Mutating a minibinder against a plant ADF-H domain

The target is an ADF-H domain-containing protein from Magnoliopsida.

Target sequence: MAMAFKMATEGMRVKQECLSSFMEMKWKKASRYVVFKIDEKSREVMVDKVGRPGDGYEGLAASLPLDDCRYAVFDFDFVTVDNCQKSKIFFITWSPTASRIRSKMLYATSKQGLRRLLEGIHYEVQATDAAEMGFDVIKERAK

Starting minibinder: MKEKEFEKLLNQFTDVLKNFDKEEIEEAIDVLISILREYGDFDDDFLKDYKERLRKYFNKFVKR

The two are predicted to dock like this:
């Protein structure tokens, strides 16, 4: 089974802009998040949206469609109870209930192709609900 | 395929499939076979056997 999925997903290309946007977020702090999408016609994973420096969690949540899947990376900055400033990078698989089953399966099978290019991810989150399950985990770990 | 690698792959589907009903599970199986057919070069006998393996594993999420 794993070989068959690997062979299928090897027809899916990851555009260089995905890596470059992630690296700008990680090293240059150019953005707080990057959203990625699959274009089925071109068989490519590409950048859907890059957050602005002032956009945080709410900006990311607003950029995720209610009826389709996405991947995202989010750089969450917080201050610990010790007053230490820390940053955690999340890789998010967005798979909302209202998305088509084909979209859910395509994103699930293509995830590893993108994920393995992105070094320095601290946490991976699967989110099926815009408001509660995935983002509550992010907020909880911030405290 | 090694059993641990297969289980790791299935974990990617767990959160997606946890709320699917029986019809949605069958659609998900058909979609996965369609993806393999579109992106891979597999014959029909392989895909038929693979579909039955998927059905066995995915139906664990539908049991009531």
């Amino acid at each position: 089974m794993a070989m068959a999925f690997k062979m299928a997903t090897e027809g899916m290309r990851v555009k260089q802009e995905c890596l470059s946007s992630f690296m700008e977020m990680k090293w240059k702090k150019a953005s707080r998040y990057v959203v990625f999408k699959i274009d089925e016609k071109s068989r490519e994973v590409m950048v859907d949206k890059v957050g602005r420096p002032g956009d945080g969690y709410e900006g990311l949540a607003a950029s995720l469609p209610l009826d389709d899947c996405r991947y995202a990376v989010f750089d969450f900055d917080f201050v610990t109870v010790d007053n230490c400033q820390k940053s955690k990078i999340f890789f998010i698989t967005w798979s909302p209930t209202a998305s088509r089953i084909r979209s859910k399966m395509l994103y699930a099978t293509s995830k590893q192709g993108l994920r393995r290019l992105l070094e320095g991810i601290h946490y991976e989150v699967q989110a099926t609900d815009a408001a509660e399950m995935g983002f509550d985990v992010i907020k909880e770990r911030a405290k | 395929m090694k059993e641990k690698e297969f289980e790791k792959l299935l974990n990617q589907f767990t959160d997606v499939l946890k709320n699917f009903d029986k019809e949605e599970i069958e659609e998900a199986i058909d979609v996965l076979i369609s993806i393999l057919r579109e992106y891979g070069d597999f014959d029909d006998d392989f895909l038929k056997d693979y579909k039955e393996r998927l059905r066995k594993y995915f139906n664990k999420f539908v049991k009531r």

All structures and outcomes described here were computed, and none was measured in an experiment.

The E27Y+F42L variant was predicted to bind the target less well than the starting design, which served as the first reference. The binder's Glu27, in helix 2, had rested against target Ile101, and its loop residue Phe42 against target Ala4 and Met7. The variant could not be placed reliably on the target, so its contacts were unknown, and neither mutation could be blamed alone.

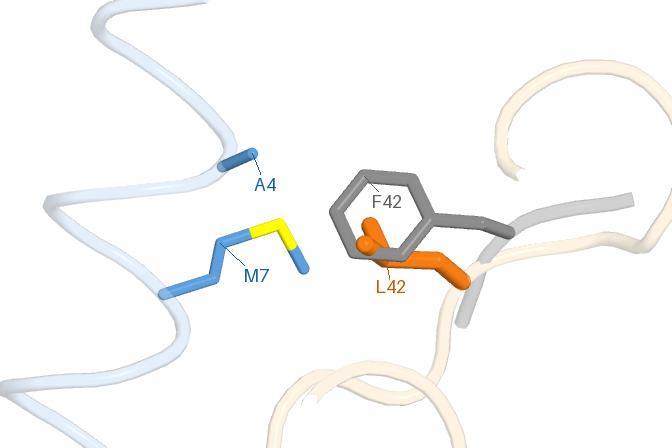
F42L beside target Ala4 and Met7, with the old side chain in gray, the new one in orange and target residues in blue. Each close-up shows one of several predicted models, with close polar atoms joined by dashes; a bond that most other predictions lack is treated as absent in the text.

For D45E, the predicted binding outcome against the reference was a wash. Neither aspartate nor the longer glutamate at this helix 3 position kept a lasting contact with the target. Some contacts disappeared elsewhere, including a hydrogen bond from binder Tyr50 to the backbone of target Met1, at no evident cost.

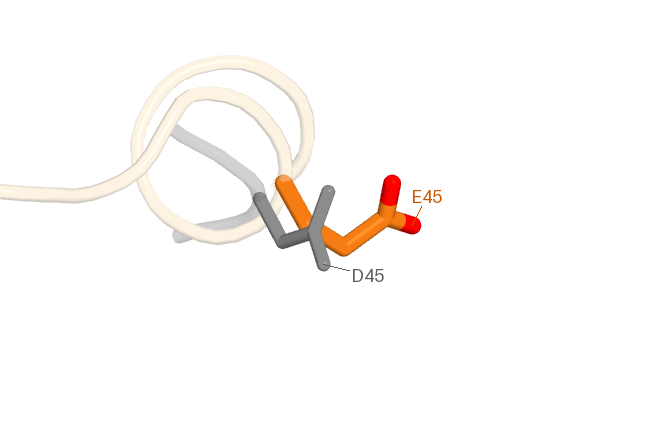
D45E, with no target residue near enough to be drawn.

K8R left predicted binding about where it was. This helix 1 mutation preserved the positive charge, and neither side chain engaged the target consistently, which probably explains the indifference.

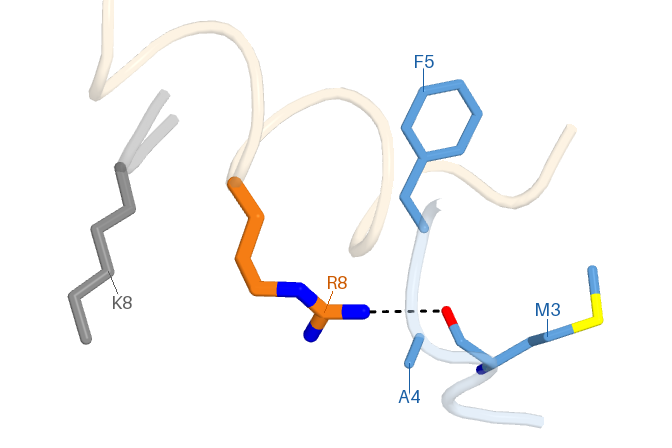
K8R with target Met3, Ala4 and Phe5.

The M1Q+L9F variant was modelled to be as good a binder as the reference. Gln1, at the binder's N-terminus, gave up methionine's contact with target Ala2. In helix 1, Phe9 met the same target residues as leucine had, Ala2 and Phe5, so the larger ring found no new partner.

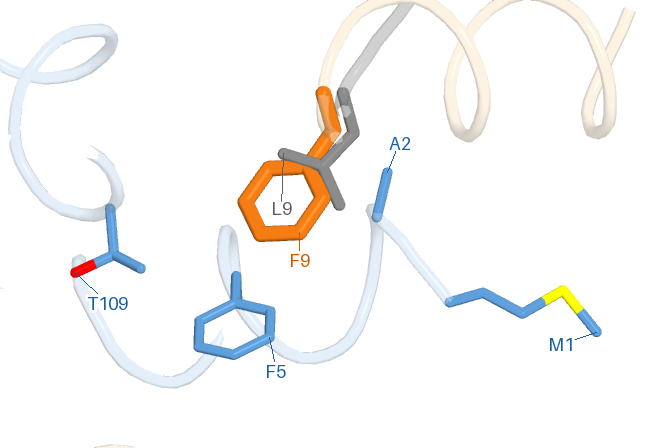
L9F with target Met1, Ala2, Phe5 and Thr109.

With M1N, the computed result was again neither a gain nor a loss. Asparagine, like glutamine, let go of target Ala2. Since this mutation came alone, it suggested that the binder's first side chain contributed little.

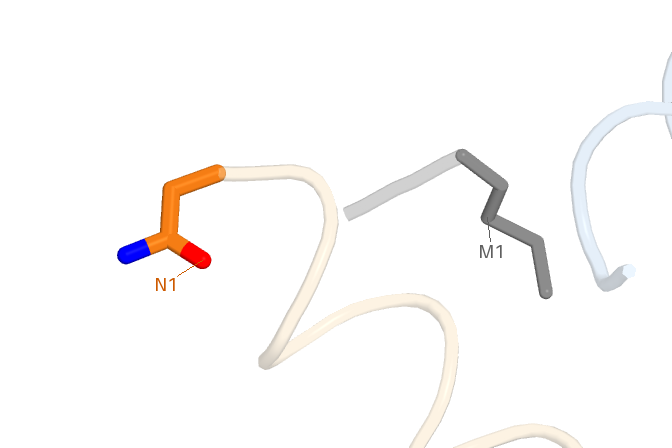
M1N, with the old binder laid onto the new pose and no target residue close enough to show.

D15N improved predicted binding and became the reference. The binder's Asp15, in helix 1, had only grazed target Gln126 and Thr128, and the uncharged asparagine held no steady contact. The binder shifted, however: its Val16 reached target Ala108, Phe20 reached Met105 and Val31 reached Ile101, while its Phe13 left Met105 and Ala108. Removing a charge at the rim may have allowed a better seating, but the contacts of residue 15 itself did not explain the gain.

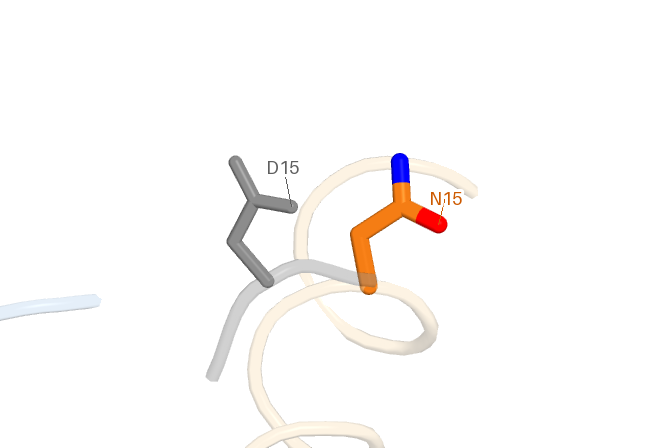
D15N, with the old binder superimposed on the new pose and no target residue within drawing range.

The E38W variant was predicted to be a far worse binder than the reference. The binder's Glu38, in helix 2, had formed a salt bridge with target Arg102 and a backbone hydrogen bond with target Arg43. With tryptophan, no dependable pose emerged. A bulky, neutral ring cannot replace a carboxylate beside arginines, though either its size or the missing charge could have been responsible.

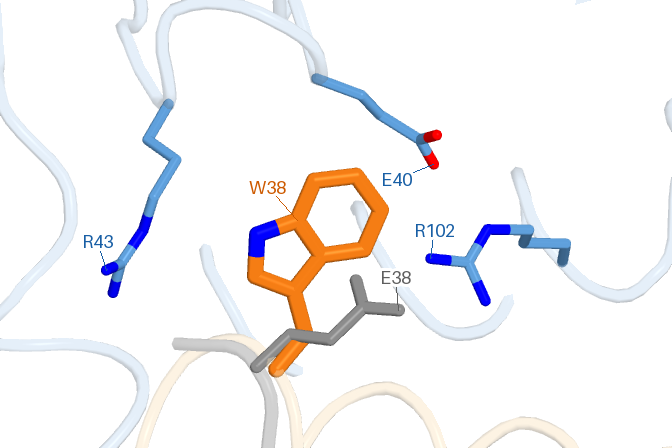
E38W among target Glu40, Arg43 and Arg102.

For E38L, the predicted outcome was also a large loss. Leucine merely brushed target Arg43 and Arg102, both the salt bridge and the hydrogen bond were gone, and the binder moved. Because leucine is much closer to glutamate in size, this result pointed to the lost polar interactions, more than bulk, as the problem shared by both mutations.

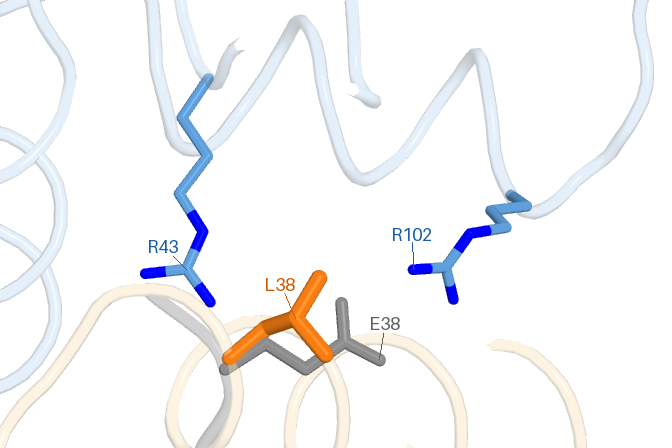
E38L next to target Arg43 and Arg102.

Y39W made little difference to modelled binding. In the reference, Tyr39 of helix 2 lay against target Thr9, Gly11, Met12, Arg43 and Leu106, hydrogen bonded to target Glu40, and paired its backbone with that of target Glu10 and Gly11. In a shifted pose, tryptophan lost those hydrogen bonds but kept most of the packing, adding contact with target Ala8 and a backbone hydrogen bond to Arg43. The site appeared to accept either large aromatic, and the reference kept tyrosine.

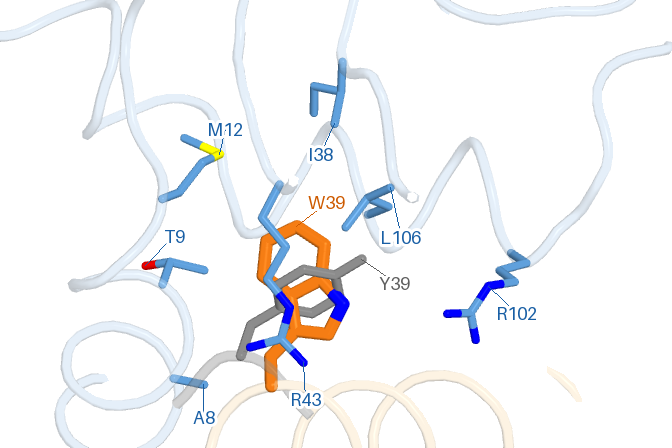
Y39W surrounded by target Ala8, Thr9, Met12, Ile38, Arg43, Arg102 and Leu106.

The F13V+D41Q variant was computed to be a better binder than the reference and replaced it. In helix 1, Phe13 had touched target Thr109, whereas the smaller valine met target Met105, and binder Gln12 took up Thr109. In the loop after helix 2, Asp41 had sat near the similarly charged target Glu10. Glutamine removed that repulsion, lay against target Lys6 and formed a backbone hydrogen bond with it. Either mutation could plausibly have helped, and their effects were not separated. The contacts that binder Val16, Phe20 and Val31 had gained with D15N disappeared, so they were apparently dispensable.

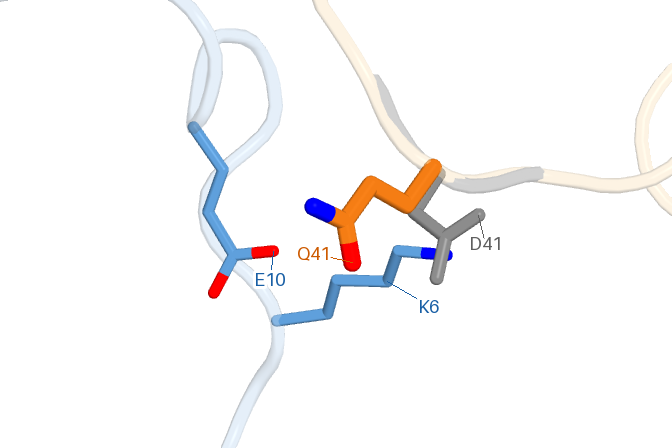
D41Q with target Lys6 and Glu10.

For E27W, the change in predicted binding was a large loss. Tryptophan still touched target Ile101, as glutamate had, but the pose shifted and binder Tyr39 lost target Thr9. A hydrophobic neighbor might seem to invite a ring, yet the earlier variant with tyrosine here had also fared worse. Aromatic bulk or the loss of the acid may have unsettled the binder, although the contacts did not account for so steep a drop.

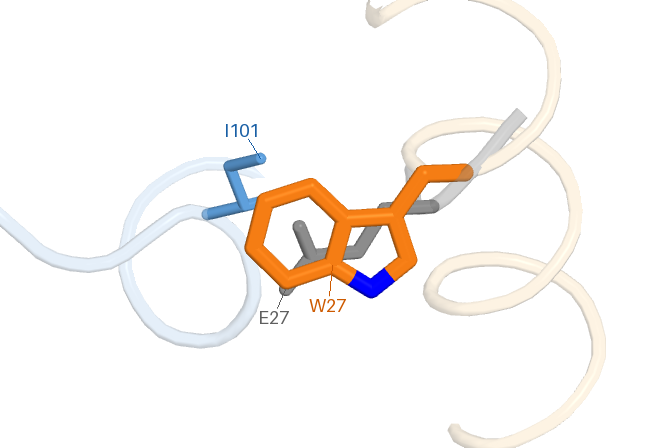
E27W beside target Ile101.

L17F strengthened predicted binding and was carried into the new reference. Both leucine and phenylalanine at this helix 1 position contacted target Met105. Binder Val31 also regained target Ile101, while binder Gln12 lost Thr109. Methionine's flexible, sulfur-containing side chain sits well against aromatic rings, so phenylalanine may have fitted the same partner more snugly.

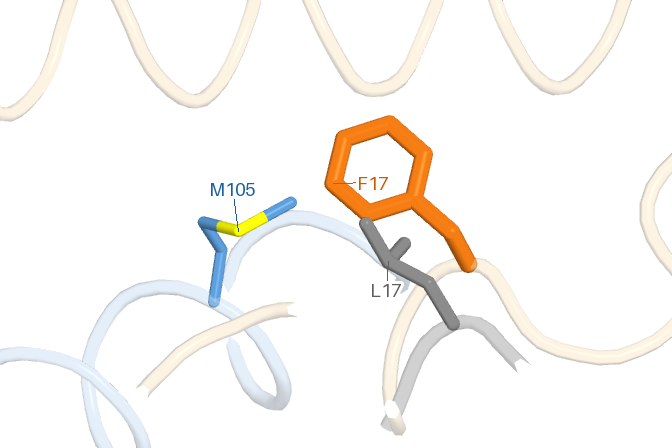
L17F against target Met105.

The E5R variant was expected to bind about as well as the reference. The binder's Glu5, in helix 1, had leaned on target Phe5, while arginine only skimmed target Met7, and binder Phe42 lost target Lys6. Tolerance of a full charge reversal suggested that this position was peripheral.

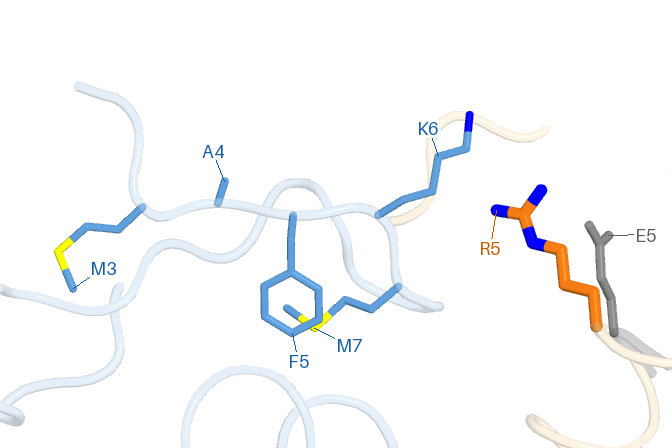
E5R near target Met3, Ala4, Phe5, Lys6 and Met7.

With K8R+V16I, the modelled outcome against the reference was a heavy loss. By now binder Lys8 rested on target Phe5, and arginine traded this for a faint contact with target Gln112. Ile16, also in helix 1, kept valine's partners, target Lys104 and Met105. K8R had been harmless earlier, which cast suspicion on V16I, but the reference had since changed and this pair could not settle the matter.

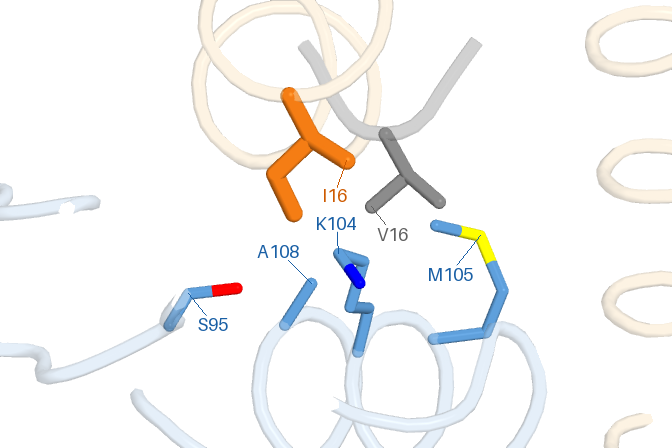
V16I with target Ser95, Lys104, Met105 and Ala108.

K8S+G40S did not appreciably move predicted binding. Ser8 lost the contact with target Phe5. In the binder's loop, Ser40 lost glycine's backbone-to-backbone hydrogen bond with target Ala8 and stayed only loosely near Ala8 and Glu10. Binder Tyr39 also lost its hydrogen bond to target Glu40, while a new one from binder Asn15 to target Gln126 may have compensated. Neither Lys8 nor Gly40 seemed essential.

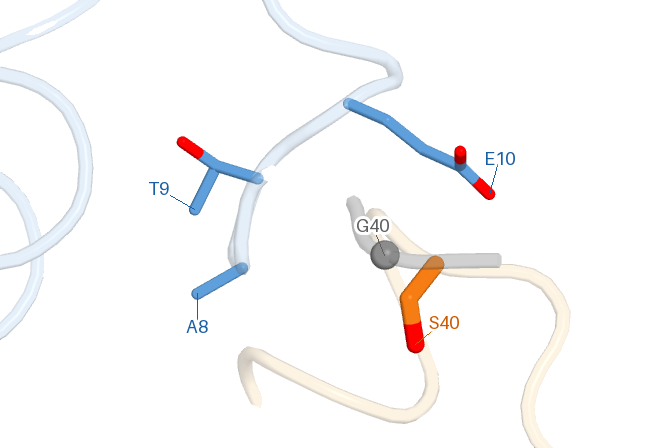
G40S alongside target Ala8, Thr9 and Glu10.

The V13H+V31H variant was a worse binder than the reference in the predictions. His13 left target Met105 for Thr109. In helix 2, Val31 had contacted target Ile101, Arg102 and Met105, but histidine retained only Arg102. Binder Leu36 and Tyr39 also lost contacts with the target's N-terminal loop. Larger, polar rings probably suited the hydrophobic patch around Met105 poorly, although the loss could not be assigned to either histidine.

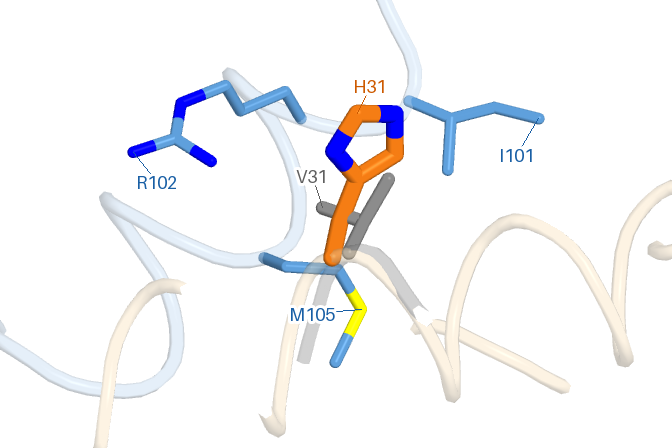
V31H with target Ile101, Arg102 and Met105.

For V16I alone, the predicted outcome was a large loss, showing that this mutation could do the damage without K8R. Isoleucine still touched target Lys104 and Met105. Farther away, binder Leu36 lost target Ala8, and binder Tyr39 lost hydrogen bonds to target Glu10 and Glu40, though it gained contact with Gly11. One possible reading is that the extra methyl group crowded a tight site and disturbed the fit elsewhere, but the unchanged local partners left this uncertain.

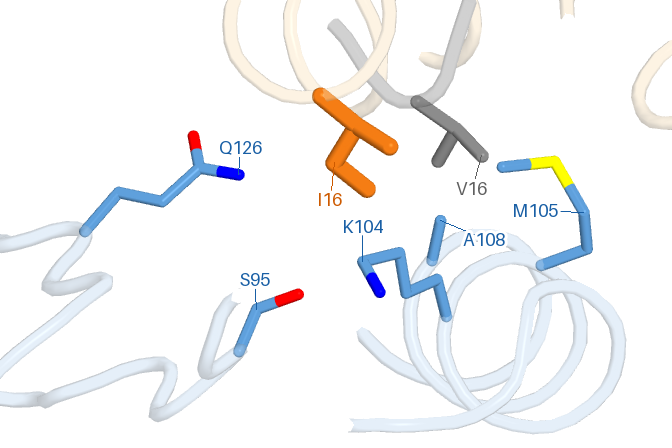
V16I amid target Ser95, Lys104, Met105, Ala108 and Gln126.

The best design overall carried F13V+D15N+L17F+D41Q. It was predicted to bind far better than the starting design, with a confidently modelled interface.

Final minibinder: MKEKEFEKLLNQVTNVFKNFDKEEIEEAIDVLISILREYGQFDDDFLKDYKERLRKYFNKFVKR

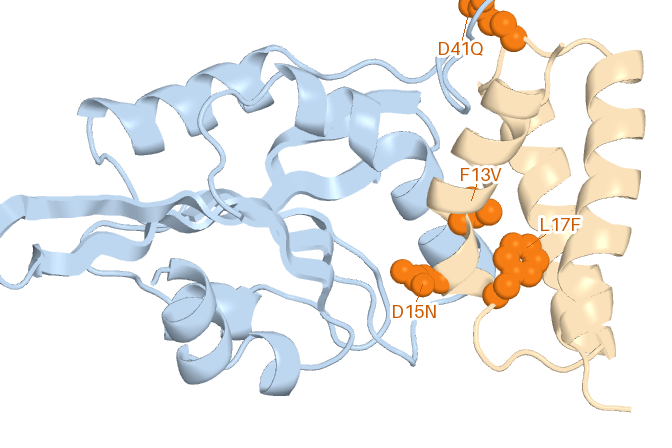
The whole final complex, with the target in pale blue, the binder in pale orange and the side chains that differ from the start as orange spheres.

The predictions favored a closely fitted hydrophobic surface over the target's helical stretch of Ile101, Lys104, Met105 and Leu106. Met105 was its center, contacted by binder Val13, Val16, Phe17, Val31, Leu32 and Ile35, while binder Phe20 helped cover Ile101. Size preferences depended on position: phenylalanine was favored over leucine at 17, but valine was strongly favored over isoleucine at 16. Position 13 did well with valine, though only as part of a double mutant.

Beside this patch, the models favored an acidic residue at binder position 38, paired with target Arg102, and a large aromatic at 39, against target Thr9, Met12, Arg43 and Leu106. Neutral amides were favored at 15 and, with the same double-mutant caveat, at 41, where glutamine engaged target Lys6 and avoided placing an acid near Glu10. Binder positions 1, 5, 8, 9, 40 and 45 tolerated the mutations tried without a predicted gain. The changes to avoid, by these predictions, were hydrophobic replacements for Glu38, extra bulk at 16, a large aromatic at 27, and histidines together at 13 and 31.